Biochemist: The target is an Xcc1710-like domain-containing protein from Alcaligenaceae: MRLHVDSNPNANTITAYGSGYLDINKVRHDYAVTFGTSGTVERWPVTSVDDINADALAQASKDQPEVLLIGTGSRQRFLTGPLIKPLLKAGIGVEVMTTQAAARTFNILVAEGRRVRIALIPEQDA

The starting binder is an antibody Fv: VH: QVQLKQSGAELMKPGASVKISCKATGYSFSIYYMEWVKQRPGHGLEWIGEILPKIDLINYNEKFKGKATLTADTSSNTAYMQLSSLTSEDSAVYYCARLFISLRRRKLEFPFDFWGQGTSVTVSS VL: DIQLTQSPASLSASVGETVTITCRASGNIGNYLAWYQQKQGKSPQLLVYNANSLEDGVPSRFSGSGSGTQYSLKINSLQPEDFGNYYCQHIAGNPLTFGGGTKLELK

Predicted structure:
């Protein structure tokens, strides 16, 4: 079990996060964001997990990634089966976890050369 | 072959600081998280925090903020943990471990798949 | 914080018996749970990840199961080398947490 992966200079990297913010490529965002392994970091029009609808997921999962990672903030939250089902039918894996876990996962998967997308809600105040 | 080799046992006095090293070989050190874990008899395993060396991204367990400081040196493939203001409660075995994340059949896999041999810290009082 | 409660805290068993160790999470962890074995004087070793996936080289007598907040590690037909400590761990939140451990001893 061994993988040597050189860094991709054009890859997006989640460089920091904390209460109310996310730094992507050292640029601070105090709102939810969605982006892939490379390309533009987009605003995601979601404030909480309850705001996630089919259109938000369509934006987050564009370009047919192997998996969409969803960071739900400081606590583990869930999406309903019917909401996820269209992505599964399109062959896209969906992993829902805390924002910190999603960020950790994204940085590693990108370093491994995988095609992934992520959508992150900033952590809420403790 | 992945190997994590930690520095040797430390006998320390209260109030002192100690720095534990974890040298990695056999993989691309800078692009994987290094985890730190404390083990005291009767207290099991406690996660201290993690560092992603390439960008110096550090996450701490809130319990260890101010106690532990994580750093990494990518030129020597070595992660470090410094413990400050030592007390008897800091006497423990400390492990480094690699977090490996893999995506197979569109499902994530999250093991701490390789662990260092442990570093015993004993604080006399 | 998500807490993991392991039970039993200790267990005595004979070679050839089947044992089950449980791990209860204080919140749903989405199957992001691992099991580790730690023999005396050694570092932990990964047994199971993703709740039910066996790490390469782990004997098939080990199995993980569960979902949501309830998880188990089962060891069929115990062997002498299986005695030691067992820990569950989640990677679903922050901080990452371990269960309190289960000591498996030869009866």
């Amino acid at each position: 079990m061994r993988l040597h992966v050189d860094s991709n200079p054009n890859a997006n990297t989640i460089t920091a996060y904390g209460s109310g913010y996310l730094d992507i490529n050292k640029v601070r965002h105090d709102y939810a964001v969605t982006f892939g392994t490379s390309g533009t970091v987009e605003r995601w029009p979601v404030t909480s997990v309850d705001d996630i609808n089919a259109d938000a997921l369509a934006q987050a999962s564009k370009d047919q990634p192997e998996v969409l990672l969803i960071g739900t903030g400081s606590r583990q939250r869930f999406l309903t089966g019917p909401l996820i089902k269209p992505l599964l039918k399109a062959g896209i894996g969906v992993e829902v976890m805390t924002t910190q876990a999603a960020a950790r996962t994204f940085n590693i998967l990108v370093a491994e050369g995988r095609r992934v997308r992520i959508a992150l809600i900033p952590e809420q105040d403790a | 072959q992945v190997q994590l080799k930690q520095s040797g046992a430390e006998l320390m006095k209260p109030g002192a600081s100690v720095k534990i090293s974890c040298k990695a070989t056999g993989y691309s050190f800078s692009i994987y998280y290094m985890e730190w874990v404390k083990q005291r008899p009767g207290h099991g395993l406690e996660w201290i925090g993690e560092i992603l060396p390439k960008i110096d991204l550090i996450n701490y367990n809130e319990k260890f903020k101010g106690k532990a400081t994580l750093t990494a040196d990518t030129s020597s493939n070595t992660a470090y943990m410094q413990l400050s203001s030592l007390t008897s409660e800091d006497s423990a075995v400390y492990y480094c471990a690699r977090l490996f994340i893999s995506l197979r059949r569109r499902k994530l896999e999250f093991p701490f798949d390789f662990w260092g041999q442990g570093t015993s810290v004993t604080v006399s009082s | 914080d998500i807490q993991l409660t392991q039970s039993p805290a200790s267990l005595s068993a004979s070679v050839g018996e089947t044992v089950t160790i449980t791990c209860r999470a204080s919140g749903n962890i989405g199957n992001y749970l691992a099991w580790y074995q730690q023999k005396q004087g050694k570092s932990p070793q990964l047994l199971v990840y993703n709740a039910n996936s066996l790490e390469d080289g782990v004997p098939s007598r080990f199995s993980g199961s569960g979902s949501g907040t309830q998880y188990s590690l089962k060891i069929n037909s115990l062997q002498p080398e299986d005695f030691g400590n067992y820990y569950c761990q989640h990677i679903a939140g922050n901080p990452l947490t371990f269960g309190g451990g289960t000591k498996l001893e030869l009866k």

How does it sit?

Structural biologist: Every structure and binding effect here is computed, not measured. H: and L: mark the antibody's heavy and light chains, each numbered sequentially; unprefixed residues are the target's. The heavy chain covers the helix bearing Arg104 and Ile108, with H:Glu50 salt-bridging Arg104. CDR-H3 reaches Val67 and Arg114, while the light chain meets Glu95, Met97 and Gln100.

Biochemist: Which way does binding move with H:Y27L, L:I91L and L:L96W? H:Tyr27 has no stable contact, and the other two only graze Arg104.

Structural biologist: The prediction stays about flat. L:Trp96 packs against Arg104, but H:Leu103 loses its backbone hydrogen bond to Arg114, perhaps cancelling the gain. We keep the starting design.

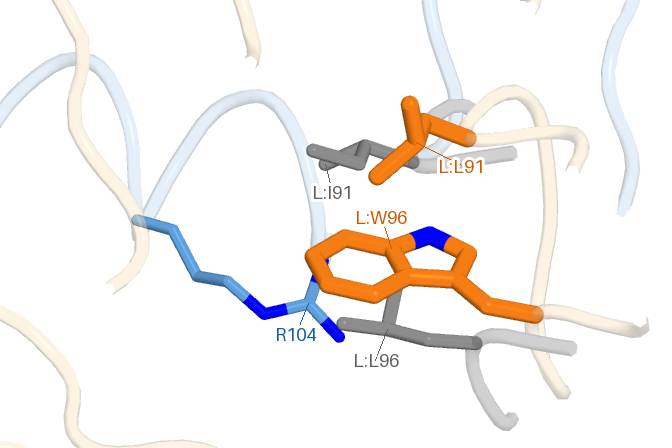
L:L96W and L:I91L near Arg104, with old side chains gray, new ones orange and target residues blue. Only one of the repeated predictions is pictured each time, with dashes for its possible hydrogen bonds; the description keeps to bonds found in a majority of the models.

Biochemist: Imagine changing only L:Y32N. The tyrosine hydrogen-bonds to Glu95 and packs against it and Met97. How would affinity compare?

Structural biologist: Predicted affinity is far lower, with no reliable pose. Asparagine can hydrogen-bond too, but probably lacks the reach and broad ring surface this strand needs.

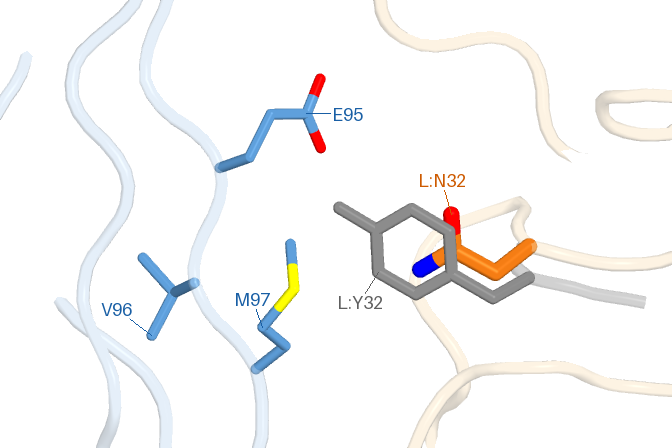
L:Y32N beside Glu95, Val96 and Met97.

Biochemist: What is your estimate for H:F100D, H:F110N and H:F114N? Only H:Phe110 touches the target, brushing Met97 and Thr105.

Structural biologist: They greatly weaken binding, by this estimate, and no convincing pose emerges. The rings may support CDR-H3's shape in a way small polar groups cannot, though no single substitution can be blamed.

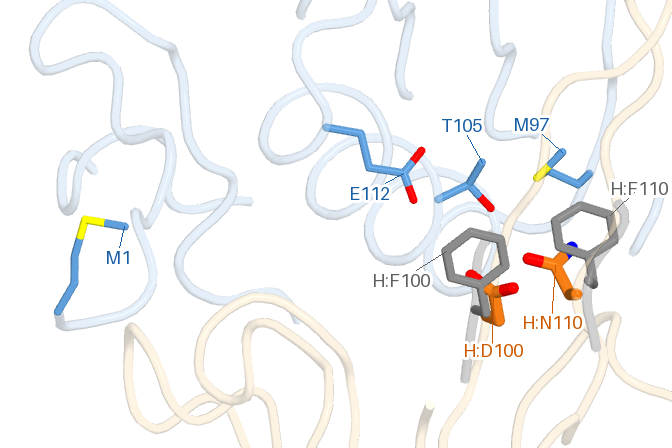
H:F110N and H:F100D with Met1, Met97, Thr105 and Glu112.

Biochemist: H:Tyr32 rests on Ile108. Does H:Y32G send binding up, down or nowhere?

Structural biologist: Up, in the prediction, making this the best design so far. Glycine makes no lasting contact, so contacts don't explain it. Removing the ring might leave room for the target's N-terminal segment.

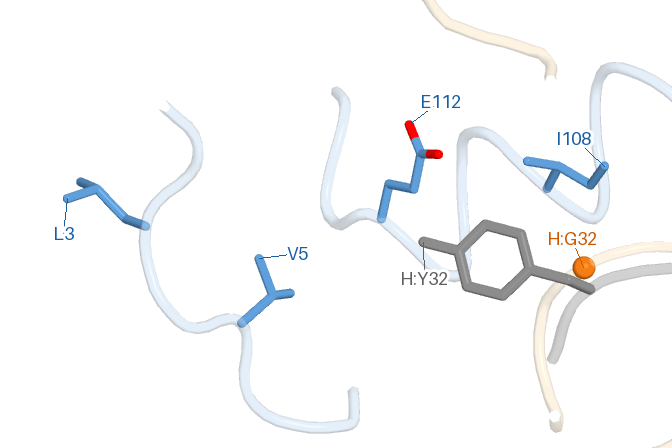
H:Y32G near Leu3, Val5, Ile108 and Glu112.

Biochemist: On that background, do H:L57E, L:I29H and L:I91V strengthen or weaken binding? H:Leu57 skims Tyr17's strand and Asn107, L:Ile91 skims Ala101 and Arg104, and L:Ile29 has no regular partner.

Structural biologist: They are predicted to weaken it. H:Glu57 hydrogen-bonds to Asn107 and L:Val91's backbone to Arg104, but H:Asn59 leaves Tyr17 and H:Leu99 stops packing on Arg104. The new bonds apparently don't repay those losses.

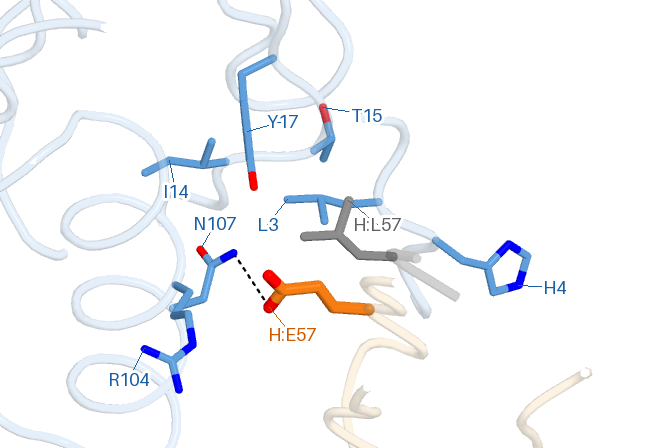
H:L57E with Leu3, Tyr17, Arg104 and Asn107.

Biochemist: Do H:Y33F, H:I55L and H:N59L make a stronger or weaker binder? H:Tyr33 lies against Arg104 and Ile108, H:Ile55 brushes Thr13, Ile14 and Asn107, and H:Asn59 hydrogen-bonds to Tyr17.

Structural biologist: A much weaker one, as modelled. All three replacements pack against the target, but the Tyr17 hydrogen bond goes, as does H:Leu99's packing on Arg104. Stripping polar groups from this patch may be the cost.

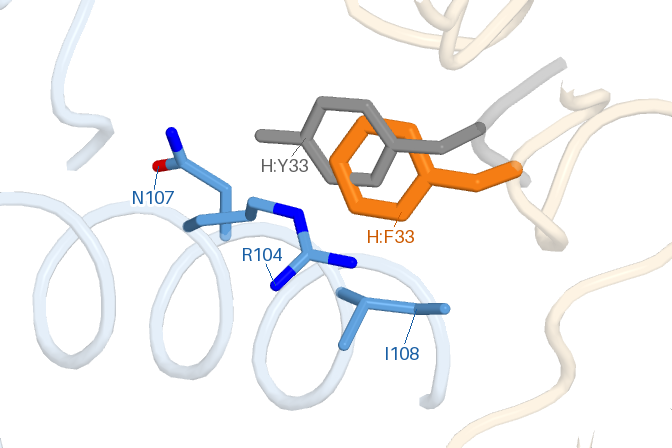
H:Y33F beside Arg104, Asn107 and Ile108.

Biochemist: Where does binding go with H:I55N, H:L99F and H:L103F? H:Ile55 sits lightly by Thr13, H:Leu99 meets Arg104, and H:Leu103 lies against Glu66, Val67 and Arg114, bonding to the last through its backbone.

Structural biologist: Steeply downward, by prediction. H:Asn55 hydrogen-bonds to Thr13 and both rings keep the leucines' neighbours, but backbone bonds from H:103 to Arg114 and H:Leu108 to Glu95 disappear. The extra bulk may nudge CDR-H3 out of position.

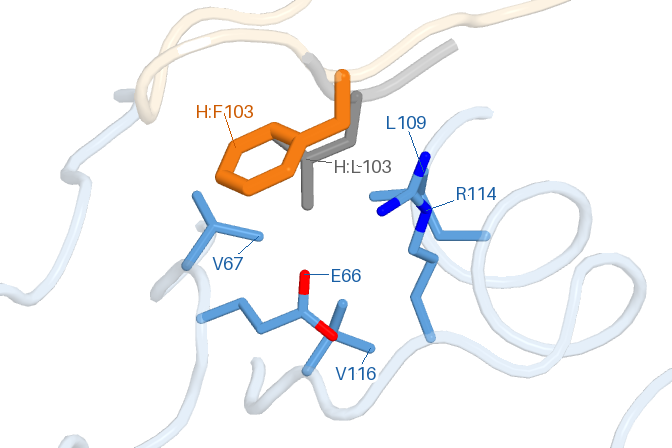
H:L103F among Glu66, Val67 and Arg114.

Biochemist: Suppose we make H:R106K, H:F110M and L:P95L. The arginine touches Glu66 and bonds to Gly91's backbone, the phenylalanine grazes Met97, and the proline has no steady partner. How does affinity compare?

Structural biologist: It is predicted to be higher, and all three carry forward. H:Lys106 keeps the Gly91 bond, H:Ile31 gains His4 and Val5, and L:Gly93's backbone bonds to Arg104, although light-chain bonds to Thr98 and Gln100 are lost. The loops may settle more favorably, but no substitution can be credited alone.

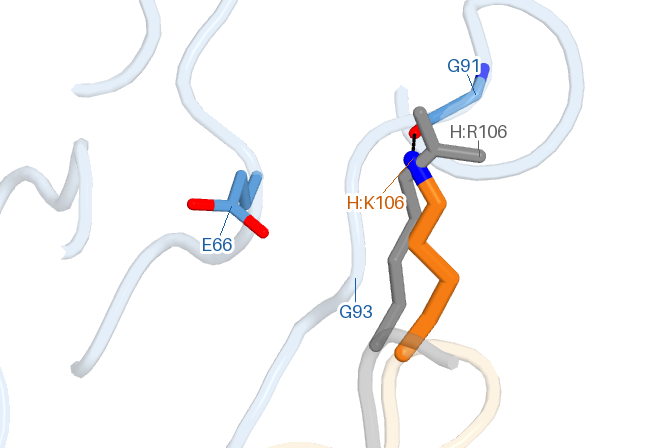
H:R106K near the target's Glu66, Gly91 and Gly93.

Biochemist: Your estimate for H:F100Y, L:G93I and L:L96V? H:Phe100 now packs against Arg2 and His4, while L:Gly93 and L:Leu96 engage Arg104.

Structural biologist: Much weaker computed binding, without a trustworthy pose. A branched side chain may not fit where glycine brings the backbone close to the helix, though the other substitutions could contribute.

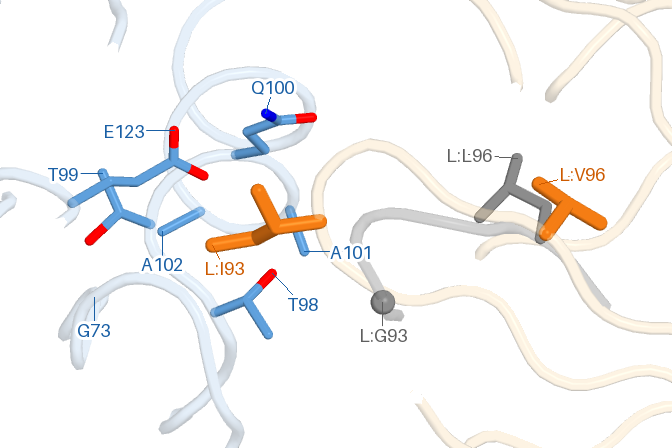
L:G93I and L:L96V laid onto the earlier design's pose, near Thr98, Gln100, Ala101 and Glu123.

Biochemist: Up, down or flat for H:Y33F, H:F100L and L:N94W? H:Tyr33 covers Arg104 and Ile108, H:Phe100 covers Arg2 and His4, and L:Asn94 bonds to Thr98 and Glu123.

Structural biologist: Far down, in the prediction, and the pose shifts. H:Phe33 keeps its packing, but L:Trp94 loses both bonds. H:Leu100 and H:Ile31 leave the N-terminal segment, and the H:Lys54–Asp6 salt bridge breaks. Loosening two regions at once probably explains it.

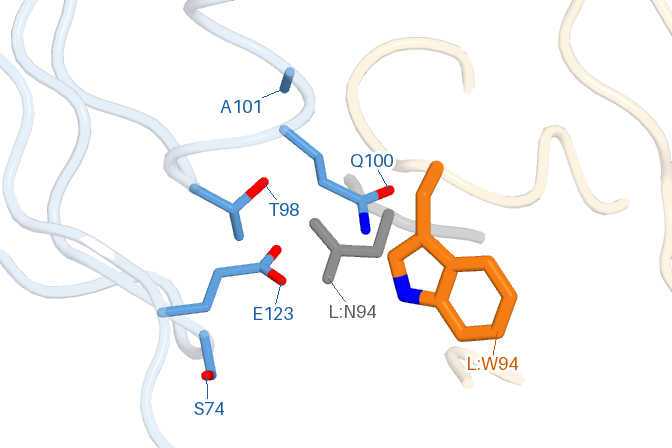
L:N94W with Ser74, Thr98, Gln100 and Glu123.

Biochemist: H:Ile31 packs against His4, Val5, Asp6 and Ala111. Does H:I31A strengthen or weaken binding?

Structural biologist: Neither; predicted binding stays about the same, so we keep isoleucine. Alanine only grazes Ile108 and Ala111, and the Asp6 salt bridge goes. Those contacts seem dispensable.

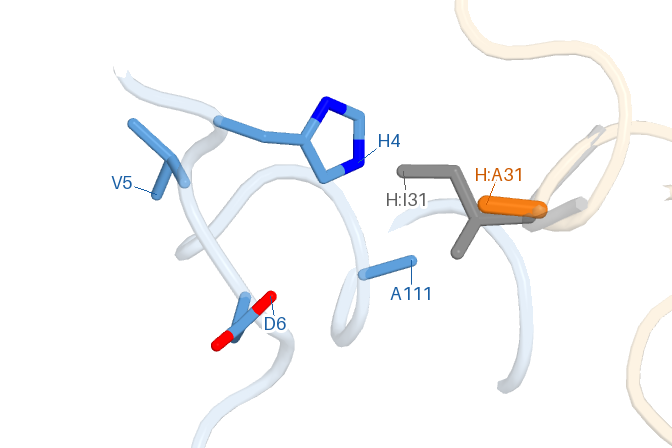
H:I31A beside His4, Val5, Asp6 and Ala111.

Biochemist: Is H:I101L a stronger binder or a weaker one? The isoleucine nestles against Arg104, Thr105, Ile108 and Leu109, its backbone bonding to His4.

Structural biologist: A weaker one, as computed. Leucine loses Arg104 and the His4 bond, and H:Ile31 slips off His4 and Val5. Isoleucine's branching near the backbone likely fits this helix face better.

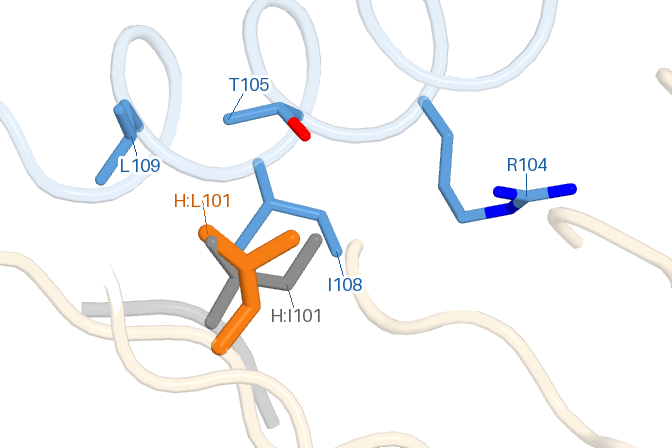
H:I101L against Arg104, Thr105, Ile108 and Leu109.

Biochemist: H:Pro111 has no stable target contact. Which way does H:P111L move binding?

Structural biologist: Upward, by prediction, giving a new best design so far. Leucine packs against Arg2. That contact, or a freer backbone, apparently outweighs losing H:Ile101's packing on Leu109, L:Leu96's on Arg104 and H:Leu108's backbone bond to Glu95.

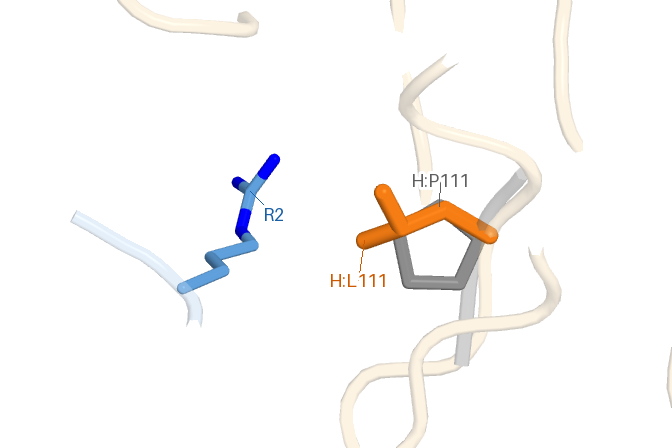
H:P111L beside Arg2.

Biochemist: Imagine adding H:G26V, H:F100W and H:L108M. The glycine grazes Leu3, the phenylalanine meets Arg2 and His4, and the leucine meets Glu95 and Thr105. How does affinity compare?

Structural biologist: Predicted affinity is comparable, so these aren't kept. H:Val26 reaches Met1, H:Trp100 adds Leu3, and H:Met108 adds Val67 and Leu109, but H:Lys106 loses its Gly91 bond. More packing need not mean a better fit.

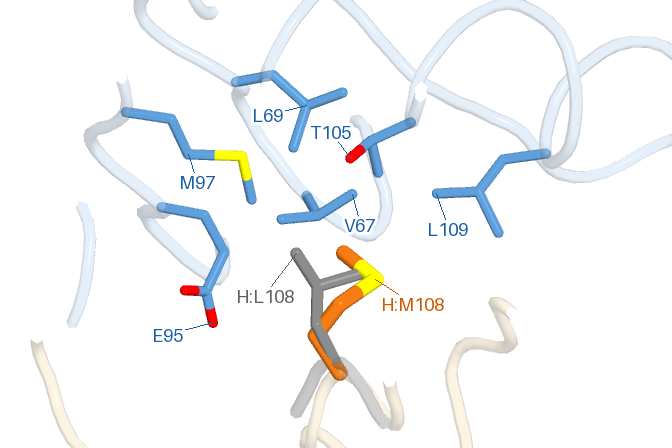
H:L108M with Val67, Glu95, Thr105 and Leu109.

Biochemist: Which design is best overall?

Structural biologist: The one carrying H:Y32G, H:R106K, H:F110M, H:P111L and L:P95L, predicted to bind far better than the start, with a confidently modelled interface: VH: QVQLKQSGAELMKPGASVKISCKATGYSFSIGYMEWVKQRPGHGLEWIGEILPKIDLINYNEKFKGKATLTADTSSNTAYMQLSSLTSEDSAVYYCARLFISLRRKKLEMLFDFWGQGTSVTVSS VL: DIQLTQSPASLSASVGETVTITCRASGNIGNYLAWYQQKQGKSPQLLVYNANSLEDGVPSRFSGSGSGTQYSLKINSLQPEDFGNYYCQHIAGNLLTFGGGTKLELK

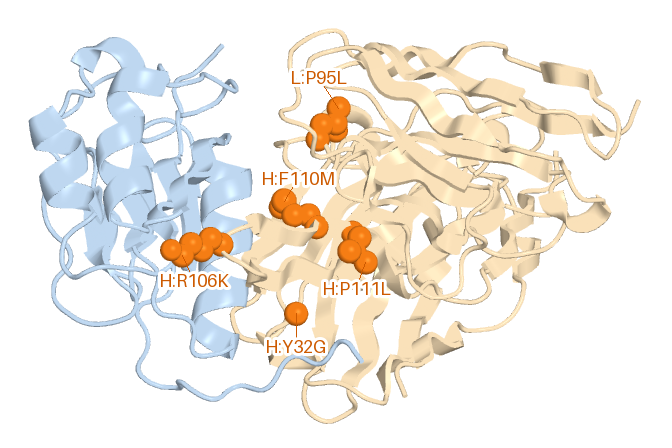
The whole final complex, target pale blue and binder pale orange, with side chains that differ from the start as orange spheres.

Biochemist: So what does this target want?

Structural biologist: The predictions favor covering its helix with H:Tyr33, H:Leu99 and a beta-branched H:Ile101, with acidic H:Glu50 against Arg104. They favor tyrosine at L:32 for Glu95 and Met97, glycine at H:32, and leucine at H:111 against Arg2, alongside an aromatic H:100. H:31 can be small.

Evidence from combined substitutions is less certain, but supports asparagines at H:59 and L:94 for hydrogen bonding, leucine at H:103 and glycine at L:93. Avoid shortening L:Tyr32, replacing CDR-H3's phenylalanines wholesale with small polar residues, or trading well-placed hydrogen bonds for hydrophobic bulk.